# Side-chain requirements of a nanobody designed against a DUF503 protein

The site studied on this DUF503 domain-containing protein from Myxococcia posed a problem of mixed chemistry. A helix and its neighboring strands displayed charged, polar and aliphatic side chains close together, so a binder had to cover nonpolar surface without leaving buried polar groups unpaired.

Target sequence: MVVGVVKLRFALPGCASLKDKRRALRSLLDRARSRFTVAVGEVGALEDPASAELGLATVGNDRRVVNAALDQVVSFLDSGGEAVLTERTLEILNL

Starting nanobody (VHH) sequence: QVQLQESGGGLVQPGGSLRLSCSASGSTSSIYIMGWYRQALGKQRELVANIFSGGIKDYIDSVKGRFTISRDNAKNMVYLQMNSLKPEDTAVYFCNADTSRNGVSTDEDQYWGQGTQVTVSS

The predicted pose of the binder on its target:
């Protein structure tokens, strides 16, 4: 069993308040969840209106397939222009 | 439709460093994954590192912290910086390109270089 996890940090240059951030992240996360079966959620920087930490996780039977699934979600999250990816950290667990 | 050419192999002492390079040509826009594999004498070819077009990098445990994969899309190059080399890193290193978007590959999705020998001995 292969488990893949990614932690991402984004800059949110268009967000001036936590209300702006909450609205932007809700929209982005809802679209990601509707398109992918990878689990996504906000996991840090909760009180910073200018950045977000997101977590991704998925499971499979093949390391390459798990990596590709996570990479596609990363590309989707970084494609909109309103959130700029600044950091990514991957961990693959073989259980 | 994709051709790969490796360079940078050689003989080095334990603790030394080498940088492998791989040049991709042909239908390079179809490449989703680039990577390095190695094959030691009498063993099967094994993954060393992959880099995905979305920027995810994946390493086998035995090379984490010592090897770094990187990709220059403008030059169609992939690199493997190998530091703190050990005798067990001795192998023929192969560049790999893969056009599969979901990671489920057939033989027609994968392209291989000819390999470059890396030898780590005192």
């Amino acid at each position: 069993m292969v488990v893949g996890v990614v932690k991402l940090r984004f800059a949110l240059p268009g967000c001036a308040s936590l209300k702006d951030k909450r609205r932007a992240l809700r929209s982005l996360l809802d679209r990601a969840r509707s398109r992918f079966t990878v689990a996504v959620g906000e996991v840090g920087a909760l009180e910073d209106p200018a950045s977000a930490e997101l977590g991704l996780a998925t499971v499979g039977n093949d390391r390459r397939v798990v990596n590709a699934a996570l990479d596609q979600v990363v590309s989707f999250l970084d494609s909109g222009g309103e959130a700029v990816l600044t950091e990514r950290t991957l961990e693959i667990l073989n259980l | 439709q994709v051709q790969l050419q490796e360079s940078g192999g050689g003989l080095v002492q334990p603790g030394g460093s080498l940088r492998l390079s791989c040049s991709a040509s042909g239908s390079t826009s179809s490449i989703y994954i680039m990577g390095w594999y190695r094959q030691a004498l009498g063993k099967q070819r094994e993954l060393v590192a992959n880099i995905f077009s979305g920027g995810i990098k994946d390493y086998i445990d035995s090379v984490k912290g010592r090897f770094t994969i990187s990709r220059d899309n403008a030059k169609n190059m992939v690199y493997l910086q190998m530091n703190s080399l050990k005798p067990e890193d001795t192998a023929v290193y192969f560049c790999n390109a893969d056009t599969s978007r979901n990671g489920v590959s057939t033989d027609e999705d994968q392209y291989w270089g000819q390999g470059t020998q890396v030898t780590v001995s005192s």

All structures and binding effects described here were computed, and would need testing in the laboratory. Numbering is sequential along each chain rather than by an antibody scheme.

In the starting model, binder CDR2 lay against the helix. Its F52 covered target N67, A68 and D71, its I56 reached target L70, V74 and L90, and its D58 paired with target R63. Binder I33, Y37 and D98 surrounded target R64. Each trial was made from and compared with the baseline, the best design up to that point.

## Trial 1. I33L/I56F

Our calculations indicated that I33L/I56F strongly disfavored complex formation, and the starting design remained the baseline. Binder I33, in CDR1, had rested against target R64, and I56, in CDR2, against target L70, D71, V74 and L90. The variant could not be placed reliably. A rigid ring may have fitted that largely aliphatic patch poorly, but neither change was tested alone.

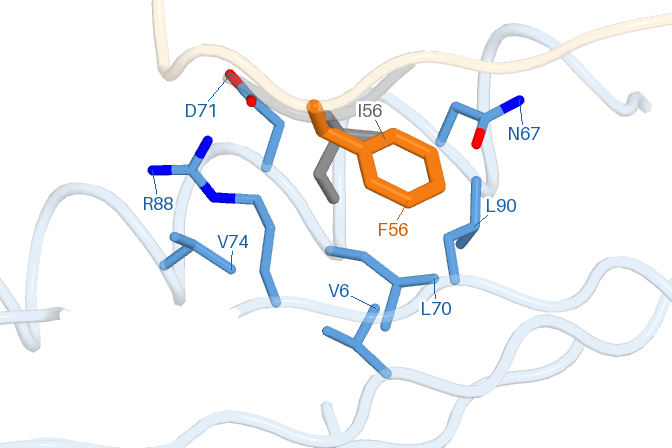
I56F overlaid on the earlier pose, with the old side chain gray, the new one orange and target residues, including L70, V74 and L90, blue. In every panel, a dashed line is a polar contact in that particular model; the text goes by what most predictions agree on, which may be fewer bonds.

## Trial 2. F52Y

With F52Y in the sequence, predicted affinity was much lower, and the change was dropped. The CDR2 phenylalanine had lain across target N67, A68 and D71, whereas tyrosine gave no dependable binding geometry. The only addition was a hydroxyl, which may have lacked room or a partner to replace its water.

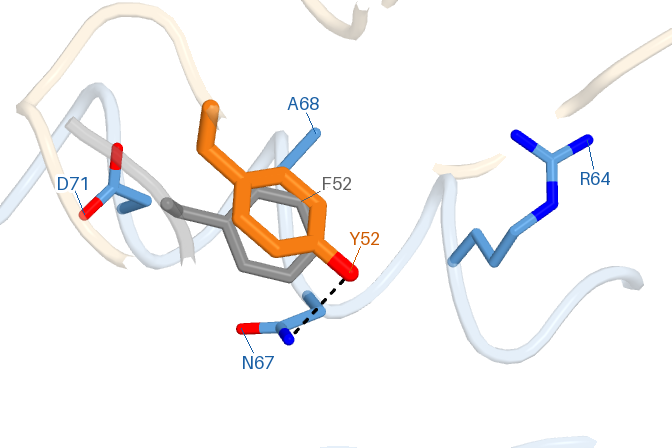
F52Y with target R64, N67, A68 and D71.

## Trial 3. G54A/D58R

Under G54A/D58R, the modelled interface became much weaker, so the baseline stood. In CDR2, the G54 backbone had hydrogen-bonded to target D71, while D58 had formed a salt bridge with target R63 and a hydrogen bond with N67. The new contacts were uncertain. Repulsion between arginines and a loop constrained by alanine were both plausible causes.

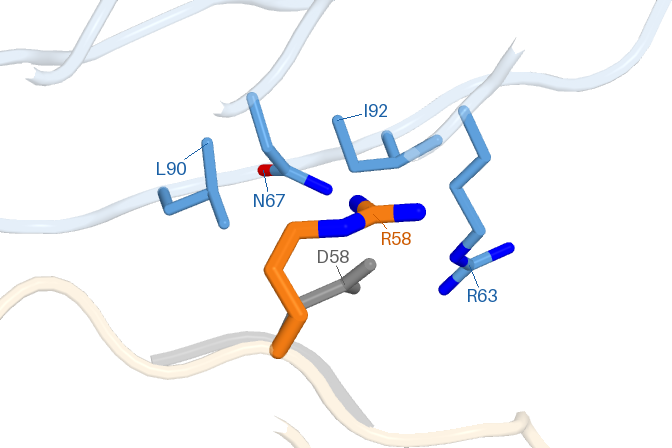
D58R overlaid on the earlier pose, with target R63, N67, L90 and I92.

## Trial 4. F52L/R101F

The calculations indicated that F52L/R101F disfavored association, and neither change was kept. Binder F52 had covered the helix around target A68, and the backbone of R101, in CDR3, had hydrogen-bonded to target Q72. No trustworthy arrangement emerged for the variant. Leucine may have been a poor substitute for a flat ring, although the CDR3 change could also have contributed.

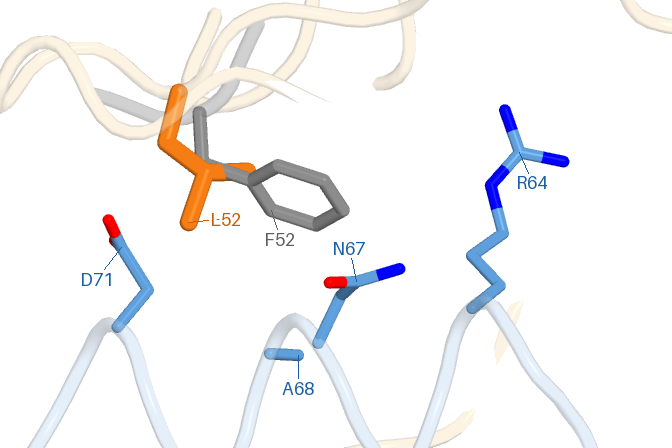
F52L overlaid on the earlier pose, with target R64, N67, A68 and D71.

## Trial 5. I33V/G103L

Once I33V/G103L was introduced, computed affinity fell sharply, and the pair was discarded. Binder I33 had leaned on target R64, while G103, in CDR3, had only grazed target R64, V65 and A68. The variant's position was unresolved, leaving open whether the shorter valine lost packing or the bulky leucine crowded the helix.

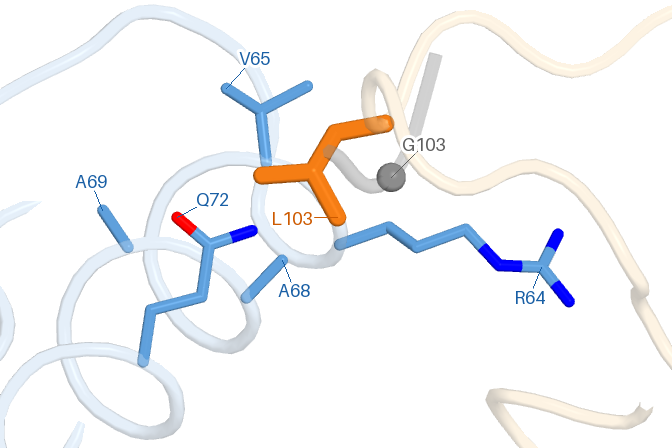
G103L overlaid on the earlier pose, with target R64, V65, A68, A69 and Q72.

## Trial 6. D58Y/G103A

With D58Y/G103A, the interface was predicted to be far weaker, and the baseline was retained. Tyrosine removed the charge that had paired binder D58 with target R63, and alanine added a methyl where CDR3 skirted the helix. Either could have been costly, and the model was too uncertain to define new contacts.

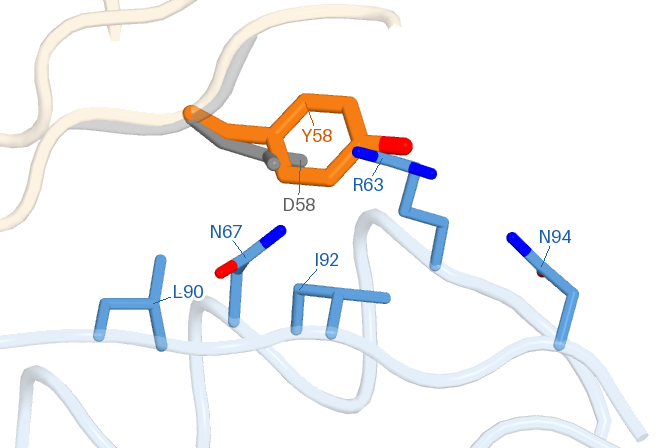
D58Y overlaid on the earlier pose, with target R63, N67, L90, I92 and N94.

## Trial 7. I56E

By our calculations, I56E strongly disfavored complex formation and was rejected. The binder isoleucine had sat among target L70, V74 and L90, beside D71; with glutamate, no reliable complex was found. A carboxylate there would probably have had to shed water against nonpolar side chains while approaching another negative charge.

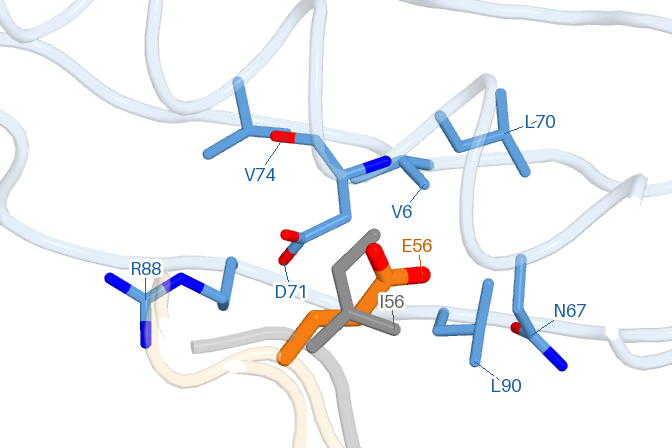
I56E overlaid on the earlier pose, with target residues including L70, D71, V74 and L90.

## Trial 8. I56L/S100F

With I56L/S100F in place, predicted affinity was higher, and this variant became the baseline. Binder L56 kept the contacts with target L70, D71 and V74, including the backbone hydrogen bond to D71, and exchanged L90 for V6 and R88. In CDR3, S100 had made no persistent contact, whereas F100 lay against target R64, V65 and A68.

Elsewhere, binder L47 met target R63 and the binder G54 backbone bonded to target R88, while binder R101 lost its bond to target Q72. Greater burial of nonpolar surface was a likely explanation, but the gain could not be assigned to either change alone.

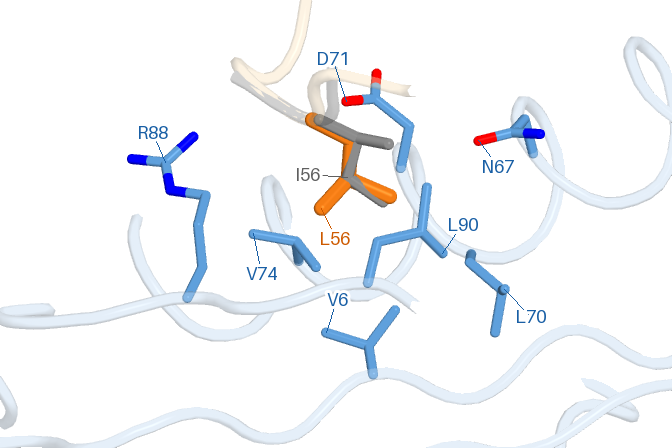
I56L with target residues including V6, L70, D71, V74, R88 and L90.

## Trial 9. S53L

Under S53L, the computed interface weakened, and the change was not kept. Serine and leucine at this CDR2 position both merely brushed target D71. Binder N102 gained a hydrogen bond to target Q72, but binder L56 lost its packing against target V74, and binder N96 its hydrogen bond to target R64. The larger side chain may therefore have acted indirectly, by shifting the loops.

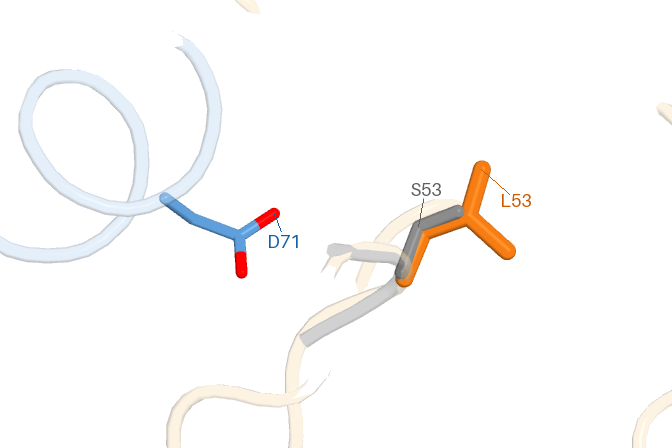
S53L with target D71.

## Trial 10. S105N

Our calculations indicated that S105N was roughly neutral toward complex formation, so the baseline kept serine. Binder S105, in CDR3, had scarcely reached target R64, while asparagine hydrogen-bonded to target D62 and R64. These bonds may have done little more than replace those made with water.

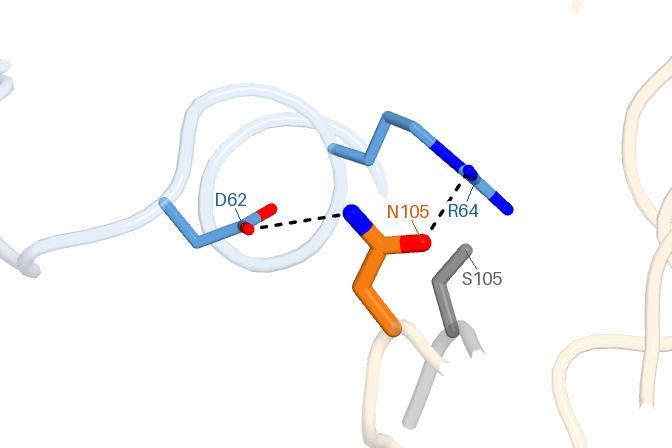
S105N with target D62 and R64.

## Trial 11. T99R

Once T99R was in the sequence, predicted affinity rose, and the change joined I56L/S100F in the baseline. Neither residue at this CDR3 position contacted the target consistently, and the binder G55 backbone lost its hydrogen bond to target R88. The contacts did not explain the improvement.

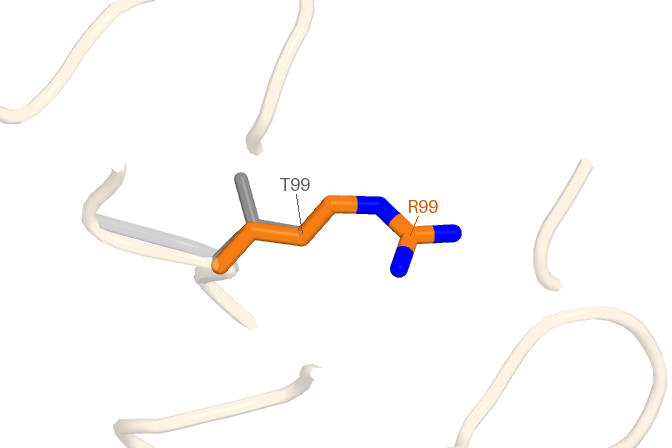
T99R, with no target residue near enough to be drawn.

## Trial 12. S53T

Under S53T, the modelled interface was about as strong as before, and the baseline was unchanged. Like serine, the binder threonine made only glancing contact with target D71. The extra methyl was apparently accommodated without contributing anything useful.

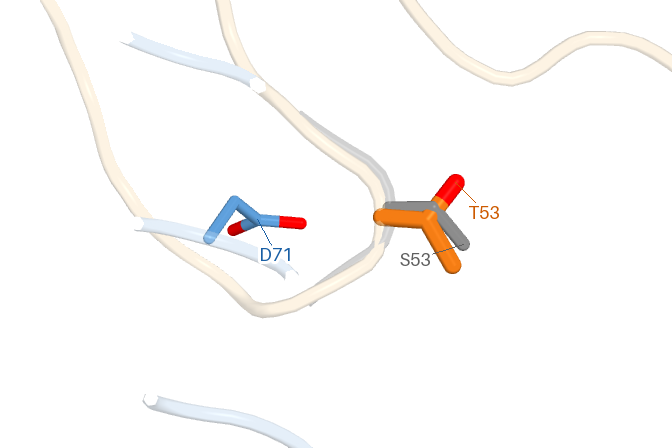
S53T with target D71.

## Trial 13. Y59K/S105T

In the calculations, Y59K/S105T strongly disfavored association and was discarded. Binder Y59, in CDR2, had hydrogen-bonded through its backbone to target R63, which K59 hardly reached. Binder L47 also left target R63, and binder D58 lost its hydrogen bond and packing with target N67. New hydrogen bonds joined binder T105 to target R64 and binder Y32 to the target A68 backbone. A positive charge near target R63 may have unsettled that region, although the changes were not separated.

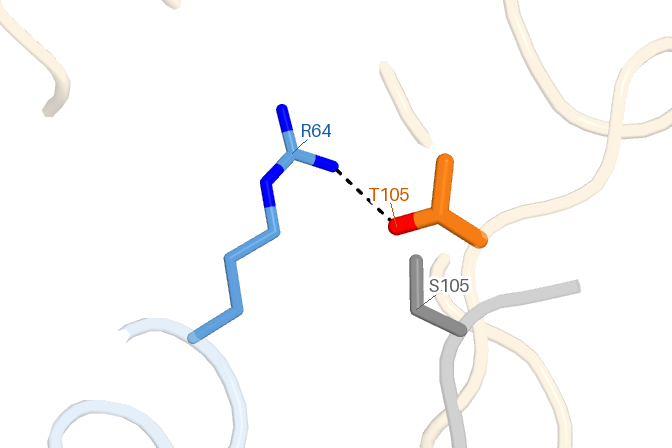
S105T with target R64.

## Trial 14. F52R

With F52R present, expected affinity was far lower, and phenylalanine was retained. The binder ring had covered target N67, A68 and D71, but the arginine variant could not be positioned with confidence. Although it might have paired with target D71, a flexible, charged chain apparently could not replace aromatic packing over the small A68.

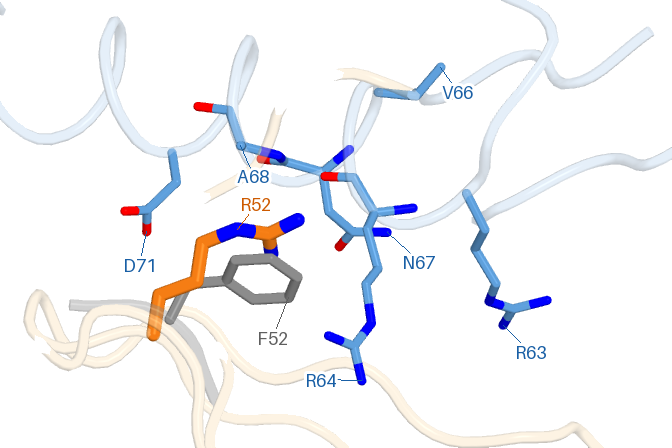
F52R overlaid on the earlier pose, with target residues including R64, N67, A68 and D71.

## Trial 15. D58E

Under D58E, the predicted interface became much weaker, so aspartate stayed. Binder E58 preserved the salt bridge to target R63 and the hydrogen bond to N67, but no longer packed against target N67 and L90. Binder L47 and Y59 lost their interactions with target R63, and binder N96 its bond to target R64. The added methylene seemingly preserved charge pairing at the expense of the surrounding fit.

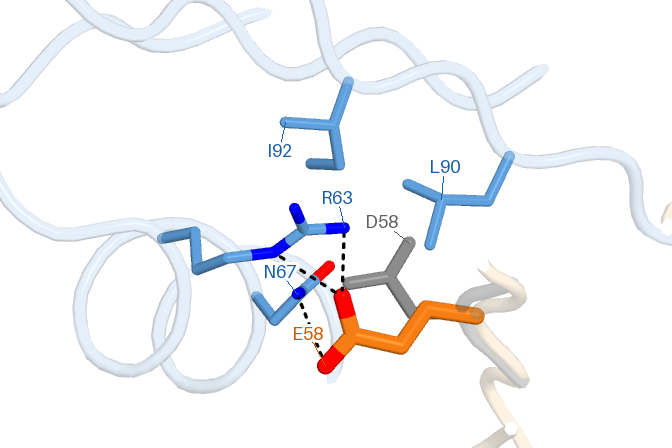
D58E with target R63, N67, L90 and I92.

## Trial 16. D98E

Our calculations indicated that D98E greatly disfavored complex formation, and it was rejected. Binder D98, in CDR3, had both rested against target R64 and formed a salt bridge with it; the variant had no well-defined placement. Because charge was conserved, the result suggested that the reach of the carboxylate mattered.

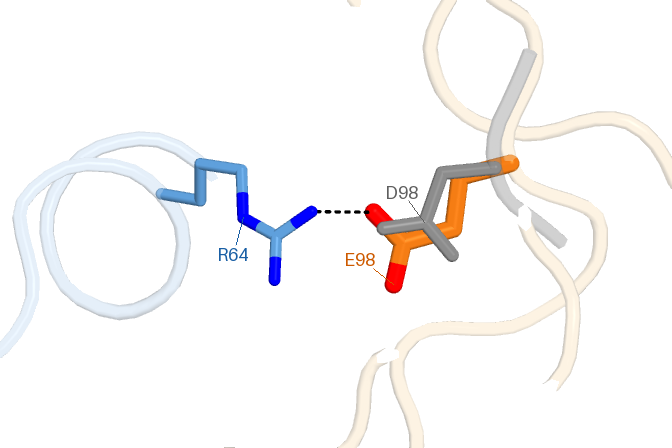
D98E with target R64.

## Trial 17. G54S/F100S

After G54S/F100S was introduced, computed affinity was much lower, and the baseline held. The binder G54 backbone had bonded to target D71 and R88, and binder F100 had covered target R64, V65 and A68. The variant's contacts could not be established. Losing the ring, disturbing a turn suited to glycine, or both could have been responsible.

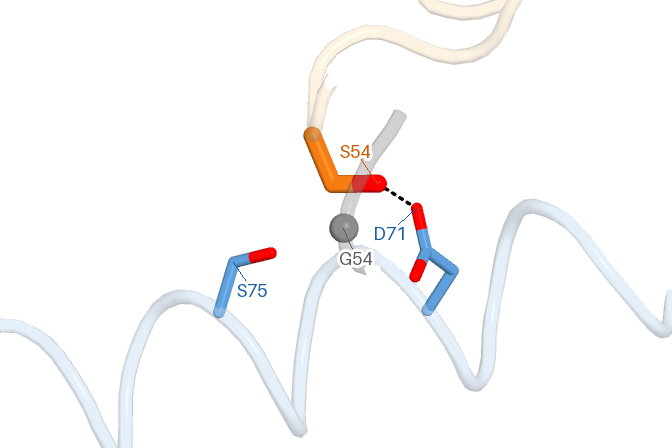
G54S with target D71 and S75.

## Trial 18. S53P

Under S53P, the modelled interface became stronger, and the change entered the baseline. The binder proline, like serine, only skimmed target D71, while binder Y32 lost its packing against target A68 and its hydrogen bond to D71. These contacts did not account for the gain. Proline may have restricted CDR2 to a shape suited to the helix.

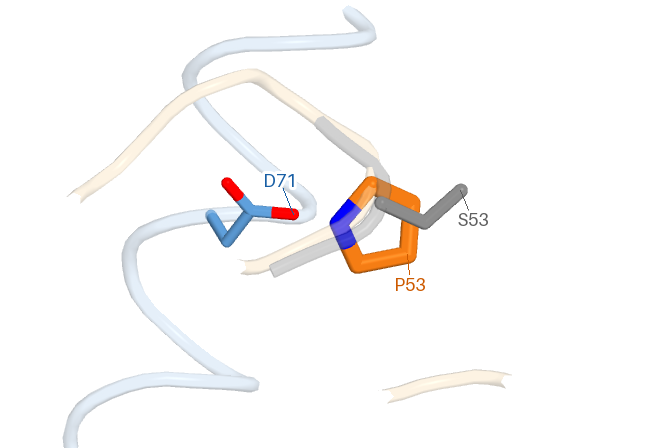
S53P with target D71.

## The final design and what the target favored

The best design carried S53P/I56L/T99R/S100F. It was predicted to bind far better than the starting nanobody, with moderate confidence in the modelled interface.

Final sequence: QVQLQESGGGLVQPGGSLRLSCSASGSTSSIYIMGWYRQALGKQRELVANIFPGGLKDYIDSVKGRFTISRDNAKNMVYLQMNSLKPEDTAVYFCNADRFRNGVSTDEDQYWGQGTQVTVSS

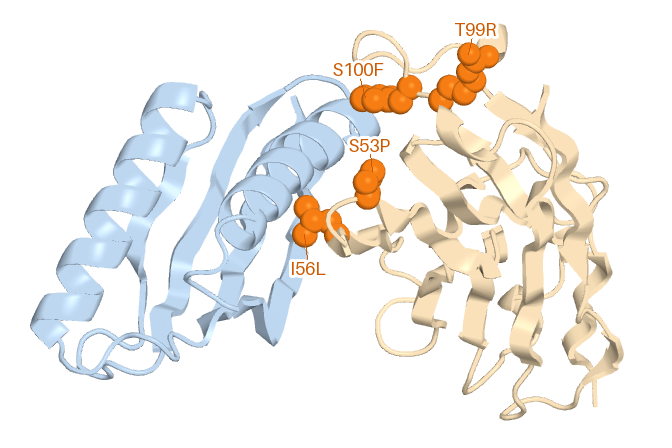
The final complex, with the target pale blue, the binder pale orange and side chains that differ from the start as orange spheres.

The predictions favored nonpolar side chains over the helix and the adjoining aliphatic patch. Binder position 52 was best served by phenylalanine over target A68. Leucine at 56, against target V6, L70 and V74, and phenylalanine at 100, against target R64, V65 and A68, were favored as a pair. The binder backbone at G54, G55 and L56 supplied hydrogen bonds to target D71.

For the target's arginines, the predictions favored short acidic partners: binder D58 for target R63 and binder D98 for target R64. They also preferred proline at binder position 53 and arginine at 99, although neither made substantial contact, while threonine at 53 and asparagine at 105 made little difference.

On the same computed evidence, a binder should avoid tyrosine or arginine at 52, leucine at 53, and glutamate at 56, 58 or 98. Replacements of I33, G54, Y59, R101 and G103 fared poorly only alongside other changes, so the case for keeping each was less certain. Overall, the predictions favored a close fit of shape and side-chain length, and neither matching charge nor an added hydrogen bond was sufficient by itself.